Side-chain changes in an antibody Fv modelled against a plant BRCT domain

The site on this target poses a problem of mixed chemistry. Tyrosines and small hydrophobic residues lie among charged side chains and exposed loop backbone, so a binder must cover nonpolar surface while satisfying the polar groups it takes away from water. The target is a BRCT domain-containing protein from flowering plants (Mesangiospermae), possibly one domain of it, and the binder is an antibody Fv. All structures and binding outcomes here are computed, and none comes from an experiment.

Target sequence: MTEGSSPAKTFVGVRFLLLGFDPFDEHQVRSKLVDCGGEDVAYYSPNCTHVIVDKIVYDDPVCVAARNDAKTLVTALWVHHSFDVGLPIDPTSALLEAGDLFH

Starting Fv: VH: QVQLKESGPGLVAPSQSLSITCTVSGFSLEDAAINWVRQPPEKGLEWLGMINPSGTKDYNSALKSRLSITKDNSKSQVFLKMNSLQTDDTARYYCAMLTGVRGLAYWGQGTLVTVSA VL: NIMMTQSPSSLAVSAGEKVTMSCKSSQSFLGDISGDYVMAWYQQKPGQSPKLLIYWGSNRYSGVPDRFTGSGSGTDFTLTINSVQTEDLAVYYCHQFGSDFTFGGGTKLEIK

This is the structural model for those sequences.
Amino acid sequence: MTEGSSPAKTFVGVRFLLLGFDPFDEHQVRSKLVDCGGEDVAYYSPNCTHVIVDKIVYDDPVCVAARNDAKTLVTALWVHHSFDVGLPIDPTSALLEAGDLFH
Amino acid sequence: QVQLKESGPGLVAPSQSLSITCTVSGFSLEDAAINWVRQPPEKGLEWLGMINPSGTKDYNSALKSRLSITKDNSKSQVFLKMNSLQTDDTARYYCAMLTGVRGLAYWGQGTLVTVSA
Amino acid sequence: NIMMTQSPSSLAVSAGEKVTMSCKSSQSFLGDISGDYVMAWYQQKPGQSPKLLIYWGSNRYSGVPDRFTGSGSGTDFTLTINSVQTEDLAVYYCHQFGSDFTFGGGTKLEIK
């Protein structure tokens, strides 16, 4: 029996927008998403489910918009870790791993 | 330096097909969302469609049945095909690069296409 | 399909004056999308390709002078030029990225 999901299906249903990456990092992130069923929508729209940014800045307009529109707002670590596990992980887990741990 | 340049036929007869090539330099098409926009003489801008980095296409719903956008990443070229041309398809045709949160930041100079018998 | 209506269709002002132009969408994206964050403004000078001025309703693109200000929400958006310069002679277009990426009809700015 295979795992609960394969890498090829990890991001099925994810319609994503990538923002703020340098070209090399963006390419790496996009490849993992698309190879595993994600759809690159290239722009912010009602069809977009995930906004994936290089860095979450609370008051940045895209971050405000994503929260107001109830879109999943994550960094590249969510993509990399979900890819490695073969399942979409909890977005809040990826944020804690990306930053310094609190005391 | 990102540059886009359109190349098209200039003059096309009604009922024929239009083919225009957008050549992109200074940026990889694997990471670019390329849009097509046209402008009839002395009129406004009309979005035609786009091809995103993964090759997924999105078209103006009013024109979708006549449009096809494709690309060749190895040649850094994006292709627009439009079928069943009419005289009101006379316009300057632009390609432009969408930068997500920044809109259409890079534009070609456009190529004029005249549809005339 | 979302219609974008710009007004006025043209206007003329003296250099140094404040200009405000309007863009109104036929539908609101409230609920799933913020209109402020999917709206852009473009400047097209005579004989030139359009240039991006404002993205996400209010953010100035790189190199755009601070006299250009975008604002608005819901269905009503404005572009303001606080002190018009002679080089601002152009047609200005709004553009939405919600559905069919519709442009407004344009506002032509002339300098008296």
């Amino acid at each position: 029996m295979t795992e609960g999901s394969s890498p090829a299906k990890t991001f099925v249903g994810v319609r994503f927008l990538l923002l703020g990456f340098d070209p090399f990092d963006e390419h790496q992130v996009r490849s993992k998403l698309v190879d595993c069923g994600g759809e690159d929508v290239a722009y912010y729209s009602p069809n977009c489910t995930h906004v994936i940014v290089d860095k979450i800045v609370y008051d940045d307009p895209v971050c405000v918009a994503a929260r107001n529109d109830a879109k999943t707002l994550v960094t590249a670590l969510w993509v990399h870790h979900s890819f490695d596990v073969g399942l979409p992980i909890d977005p809040t887990s990826a944020l804690l791993e990306a930053g310094d741990l609190f005391h | 330096q990102v540059q886009l340049k359109e190349s098209g036929p200039g003059l096309v007869a009604p009922s024929q097909s239009l083919s225009i090539t957008c050549t992109v330099s200074g940026f990889s098409l694997e990471d670019a969302a390329i849009n097509w926009v046209r402008q009839p003489p002395e009129k406004g801008l009309e979005w035609l469609g786009m091809i995103n980095p993964s090759g997924t296409k999105d078209y103006n719903s009013a024109l979708k049945s006549r449009l096809s956008i494709t690309k060749d990443n190895s040649k850094s070229q994006v292709f627009l095909k439009m079928n069943s041309l009419q005289t009101d398809d006379t316009a300057r045709y632009y390609c432009a690069m969408l930068t997500g949160v920044r809109g259409l930041a890079y534009w070609g100079q456009g190529t004029l296409v005249t549809v005339s018998a | 399909n979302i219609m974008m209506t710009q007004s006025p269709s043209s206007l003329a002002v003296s250099a140094g004056e404040k200009v405000t132009m309007s863009c109104k969408s036929s539908q609101s994206f409230l609920g799933d999308i913020s209109g402020d964050y999917v709206m852009a403004w473009y400047q097209q000078k005579p004989g030139q390709s359009p240039k991006l001025l404002i993205y996400w309703g209010s953010n100035r693109y790189s190199g755009v002078p601070d006299r250009f200000t975008g604002s608005g929400s819901g269905t009503d958006f404005t572009l303001t030029i606080n002190s018009v310069q002679t080089e601002d002679l152009a047609v200005y277009y709004c553009h939405q990225f919600g559905s069919d990426f519709t442009f407004g009809g344009g506002t032509k700015l002339e300098i008296k």

Numbering is sequential along each chain and follows no antibody scheme. In the starting model, heavy D31 forms a salt bridge with target R30, and heavy N52 hydrogen bonds to the backbone of target D40. Target Y43 meets heavy M50, D58 and L98 and light F101, while light CDR-L1 and W56 cover target Y44 to P46 and the helix from P61 to D69. Each mutant is compared with the parent sequence, the best design so far, which is replaced only when a mutant improves on it.

1. Heavy G100R/light G31D is predicted to diminish binding. Heavy G100, in CDR-H3, lightly touches target L17, L19 and A42, whereas light G31, in CDR-L1, has no stable contact. The mutant cannot be placed reliably on the target. A long, charged arginine may fit poorly against that nonpolar patch, but either change could be responsible.

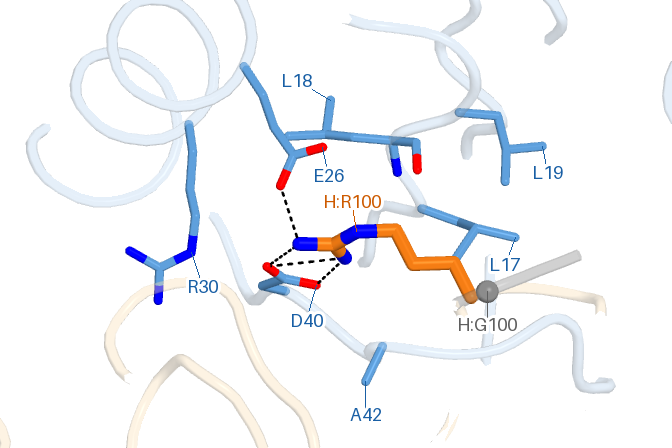
Heavy G100R near target L17, L19 and A42, with the old side chain in gray, the new one in orange and target residues in blue. Only one of the repeated predictions is pictured each time, with dashes for its possible hydrogen bonds; only those that persist from model to model count as bonds in the text.

2. Heavy E30T is predicted to be harmful. This CDR-H1 glutamate only grazes target H27 and R30, yet with threonine the binding geometry becomes uncertain. Loss of a negative charge near target R30 is a possible cause, although such faint contacts explain little.

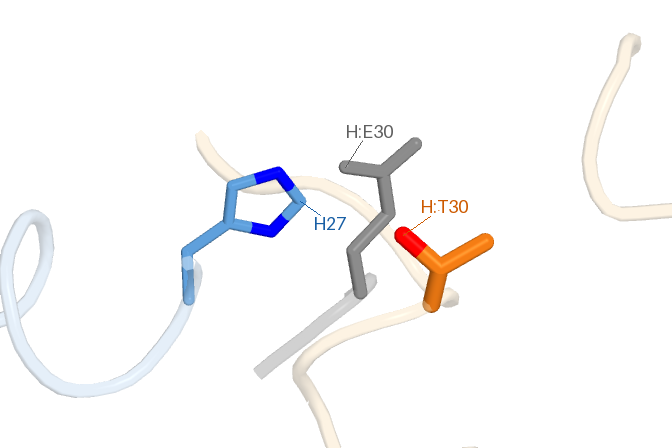
Heavy E30T beside target H27.

3. For heavy L98R/light G98N, the prediction is diminished binding. Heavy L98, in CDR-H3, rests against target Y43, and light G98, in CDR-L3, brushes target S45. No dependable complex emerges for the mutant. Replacing a hydrophobic partner of the tyrosine with a charged one is a plausible cost, though it cannot be separated from the light chain change.

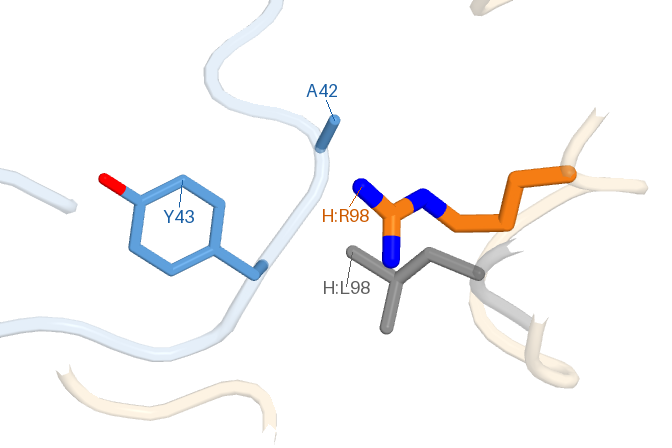
Heavy L98R beside target A42 and Y43.

4. Light I33V is predicted to diminish binding. The CDR-L1 isoleucine lies along target Y44, S45 and P46, and the valine mutant has no well-defined placement. Valine is also hydrophobic and branched but is one carbon shorter, which suggests that size matters here.

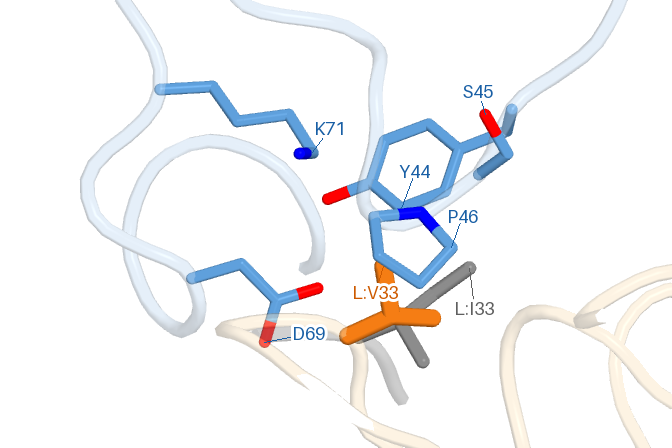
Light I33V with target Y44, S45, P46, D69 and K71.

5. Light F101L is predicted to be harmless, and the parent sequence stays. At this CDR-L3 position, leucine contacts target Y43 as phenylalanine does, so a hydrophobic side chain appears sufficient without a ring. Heavy L98 gains contact with target A42, while heavy V101, light Y37 and light W56 lose target V62, V64 and A65, respectively.

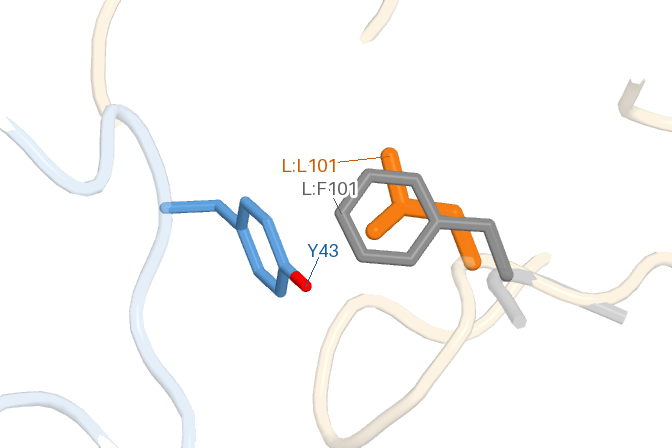
Light F101L against target Y43.

6. With light S34L, binding is predicted to diminish. The CDR-L1 serine hydrogen bonds through its backbone to target D69, and the mutant finds no reliable orientation. Leucine could in principle keep a backbone bond, so the cost may come from its bulk or the missing hydroxyl beside an acidic residue.

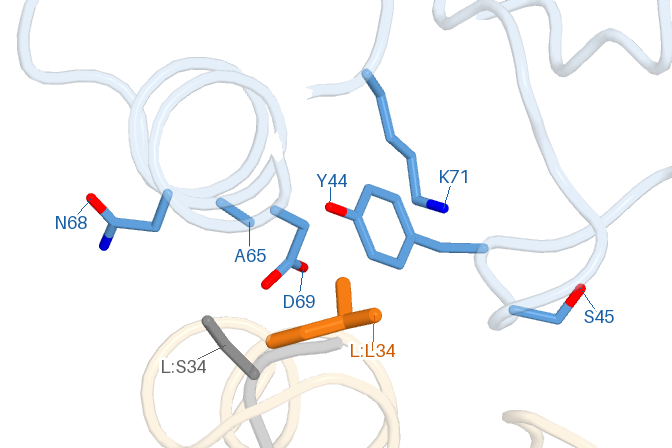
Light S34L, laid onto the parent's pose, near target A65, N68, D69 and K71.

7. Light I33P is predicted to be harmful. The isoleucine's packing along target Y44 to P46 gives way to an uncertain complex. Like valine, proline has less reach than isoleucine, and its ring may also constrain the shape of CDR-L1.

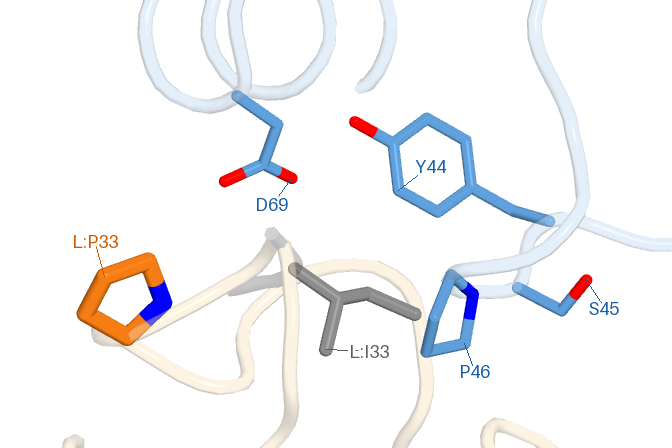
Light I33P, laid onto the parent's pose, with target Y44, S45, P46 and D69.

8. A harmful effect is predicted for light V38D. This CDR-L1 valine sits against target Y44, and the aspartate mutant cannot be positioned with confidence. A carboxylate is costly to remove from water, and an aromatic ring probably offers it little compensation.

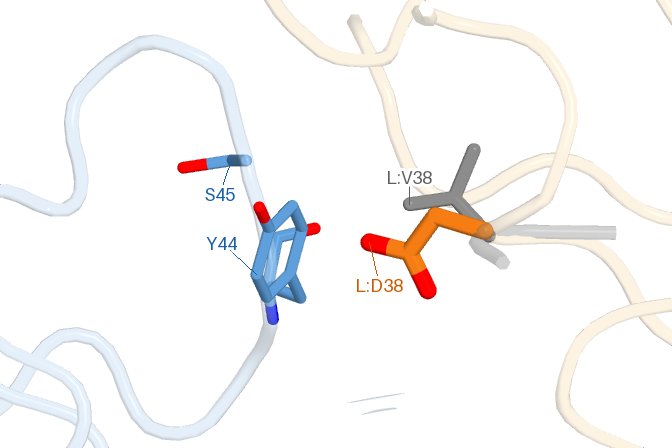
Light V38D, laid onto the parent's pose, beside target Y44 and S45.

9. Light S34P is predicted to diminish binding. Proline lacks the backbone NH that could donate the hydrogen bond to target D69, and the modelled complex is again unreliable. Since leucine keeps that NH and is also unfavorable, the position may prefer serine's small, polar side chain as well.

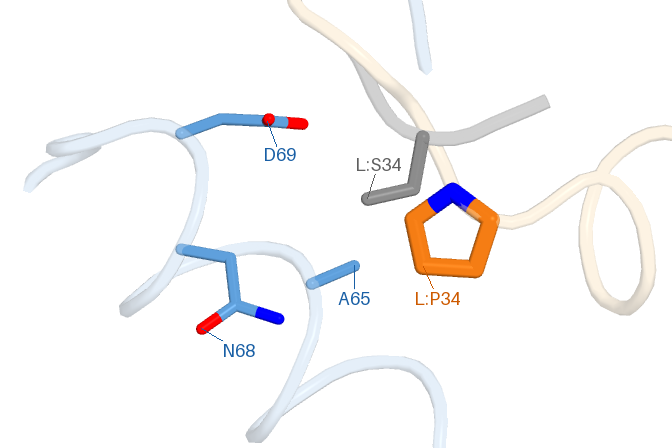
Light S34P near target A65, N68 and D69.

10. Heavy N52S is predicted to be harmless, leaving the parent sequence in place. The CDR-H2 asparagine's hydrogen bond to the target D40 backbone disappears, and serine only skims target D40 and A42. Heavy V101 also loses target V62, and light Y37 loses target V64. None of these interactions appears essential.

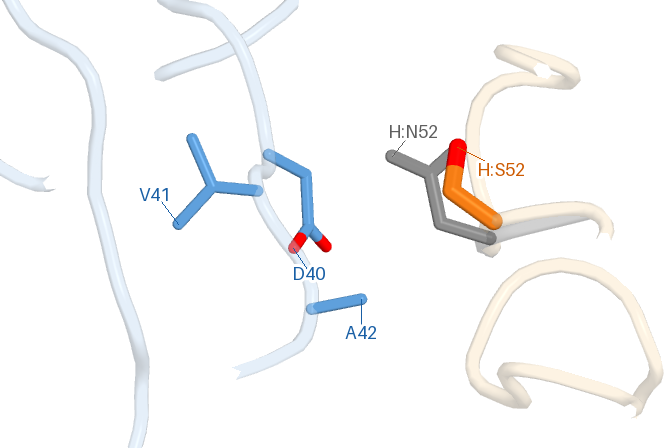
Heavy N52S beside target D40, V41 and A42.

11. Heavy S54Q is predicted to boost binding, and this mutant becomes the parent sequence. In CDR-H2, serine makes only marginal contact with target D40. Glutamine packs against target V34, E39 and D40 and hydrogen bonds to the backbone of target G38 and D40. Its length likely brings a neutral amide within reach of this acidic loop's main chain. The gain comes despite lost contacts from heavy V101 to target V62 and from light Y37 to target V64.

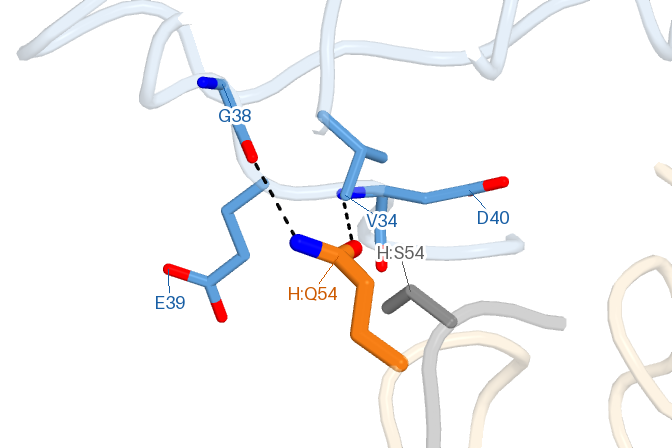
Heavy S54Q with target V34, G38, E39 and D40.

12. Light I33A is predicted to be harmful. In the current parent sequence the isoleucine has no persistent target contact, yet the alanine mutant lacks a trustworthy placement, so direct contacts do not explain the result. Taken with valine and proline, it suggests that the full isoleucine side chain may help shape CDR-L1.

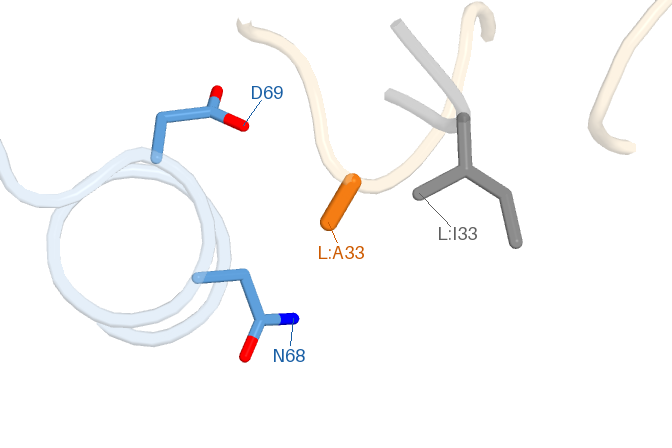
Light I33A near target N68 and D69.

13. Heavy N52Y/R102G is predicted to boost binding greatly, and it is carried forward as the parent sequence. Heavy Y52 trades the asparagine's hydrogen bond to the target D40 backbone for packing against target V41 and A42. In CDR-H3, heavy R102 has no lasting contact, and its glycine replacement just reaches target Y43. Heavy G100 gains a backbone-to-backbone hydrogen bond with target Y44, heavy P53 gains target A42, and light I33 gains target D69. Heavy D31, M50 and Q54 lose packing against target H27, Y43 and E39, respectively. The tyrosine may cover nonpolar surface while the glycine lets CDR-H3 settle closer, but neither change is tested alone.

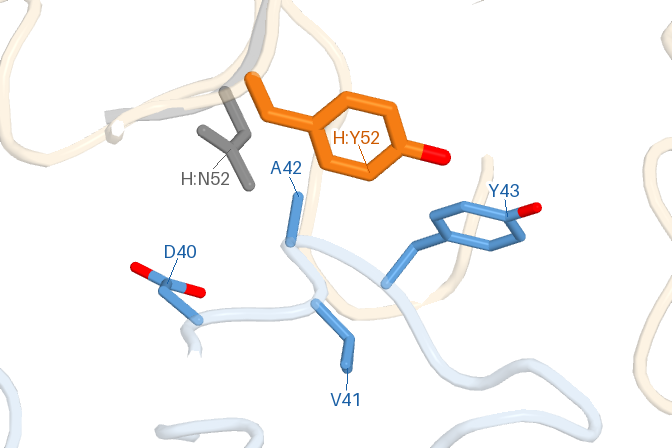
Heavy N52Y with target D40, V41, A42 and Y43.

14. Light V38L/G98F is predicted to be harmless and is not retained. Light V38 now touches target Y44 only faintly, and leucine makes similarly light contact with target Y43, Y44 and P46. Light F98 packs against target P46, where glycine has no regular partner, but light I33 loses target Y44, S45 and P46. The gain and the loss may cancel.

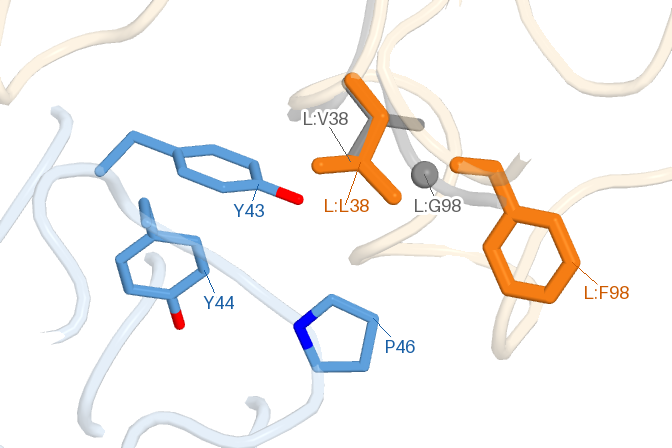
Light V38L/G98F with target Y43, Y44 and P46.

15. Light S34A/G98S is predicted to diminish binding. Serine and alanine at light 34 both graze target D69, and neither glycine nor serine at light 98 holds a contact. The losses lie nearby: light Y37 leaves target Y44 and D69, and light F97 loses its backbone hydrogen bond to target Y43. A shift in the light chain loops is a possible cause, and it cannot be assigned to either change.

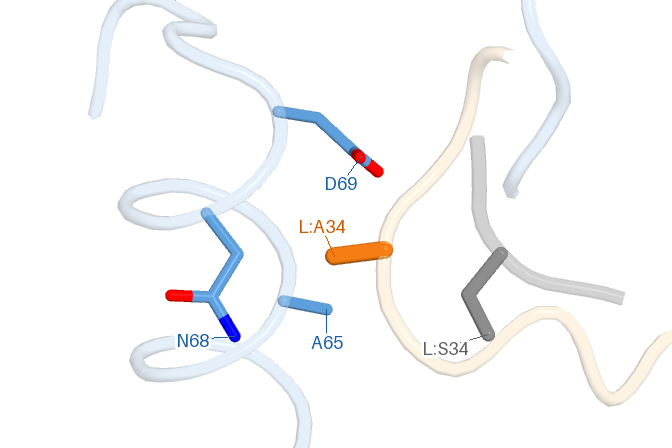
Light S34A near target A65, N68 and D69.

The best design is mutant 13, which carries heavy N52Y/S54Q/R102G and the original light chain. It is predicted to bind far better than the starting Fv, and its interface is modelled with confidence.

Final Fv: VH: QVQLKESGPGLVAPSQSLSITCTVSGFSLEDAAINWVRQPPEKGLEWLGMIYPQGTKDYNSALKSRLSITKDNSKSQVFLKMNSLQTDDTARYYCAMLTGVGGLAYWGQGTLVTVSA VL: NIMMTQSPSSLAVSAGEKVTMSCKSSQSFLGDISGDYVMAWYQQKPGQSPKLLIYWGSNRYSGVPDRFTGSGSGTDFTLTINSVQTEDLAVYYCHQFGSDFTFGGGTKLEIK

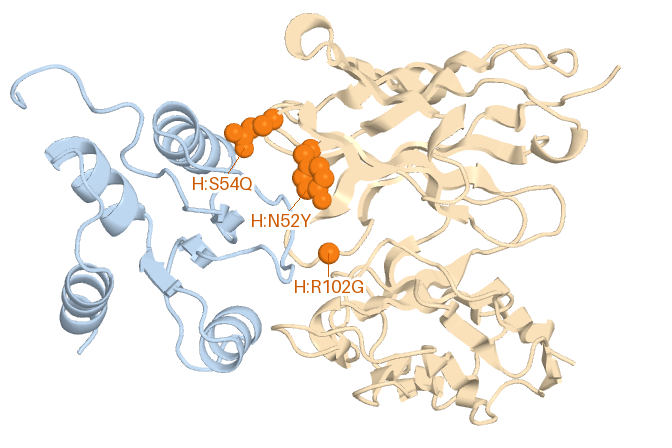
The final complex, with the target in pale blue, the binder in pale orange and the side chains that differ from the start as orange spheres.

The predictions favor a binder that follows the target loop from G38 to P46, combining hydrophobic packing with hydrogen bonds to its backbone. A long, neutral amide at heavy 54 suits target G38 and D40. Tyrosine at heavy 52, beside P53, covers target V41 and A42, and is favored together with glycine at heavy 102. Target Y43 takes hydrophobic partners at heavy L98 and light F97 and F101, with leucine tolerated at the last. Target Y44 pairs with the heavy G100 backbone and with light I33, Y37 and W56, which between them also reach the helix from P61 to D69. At the polar edge, acidic heavy D31 meets target H27 and R30.

The predictions disfavor smaller residues at light I33, leucine or proline at light S34, aspartate at light V38 and threonine at heavy E30. Arginine at heavy 98 or 100 and alanine at light 34 also look unfavorable, although each is seen only alongside a second change.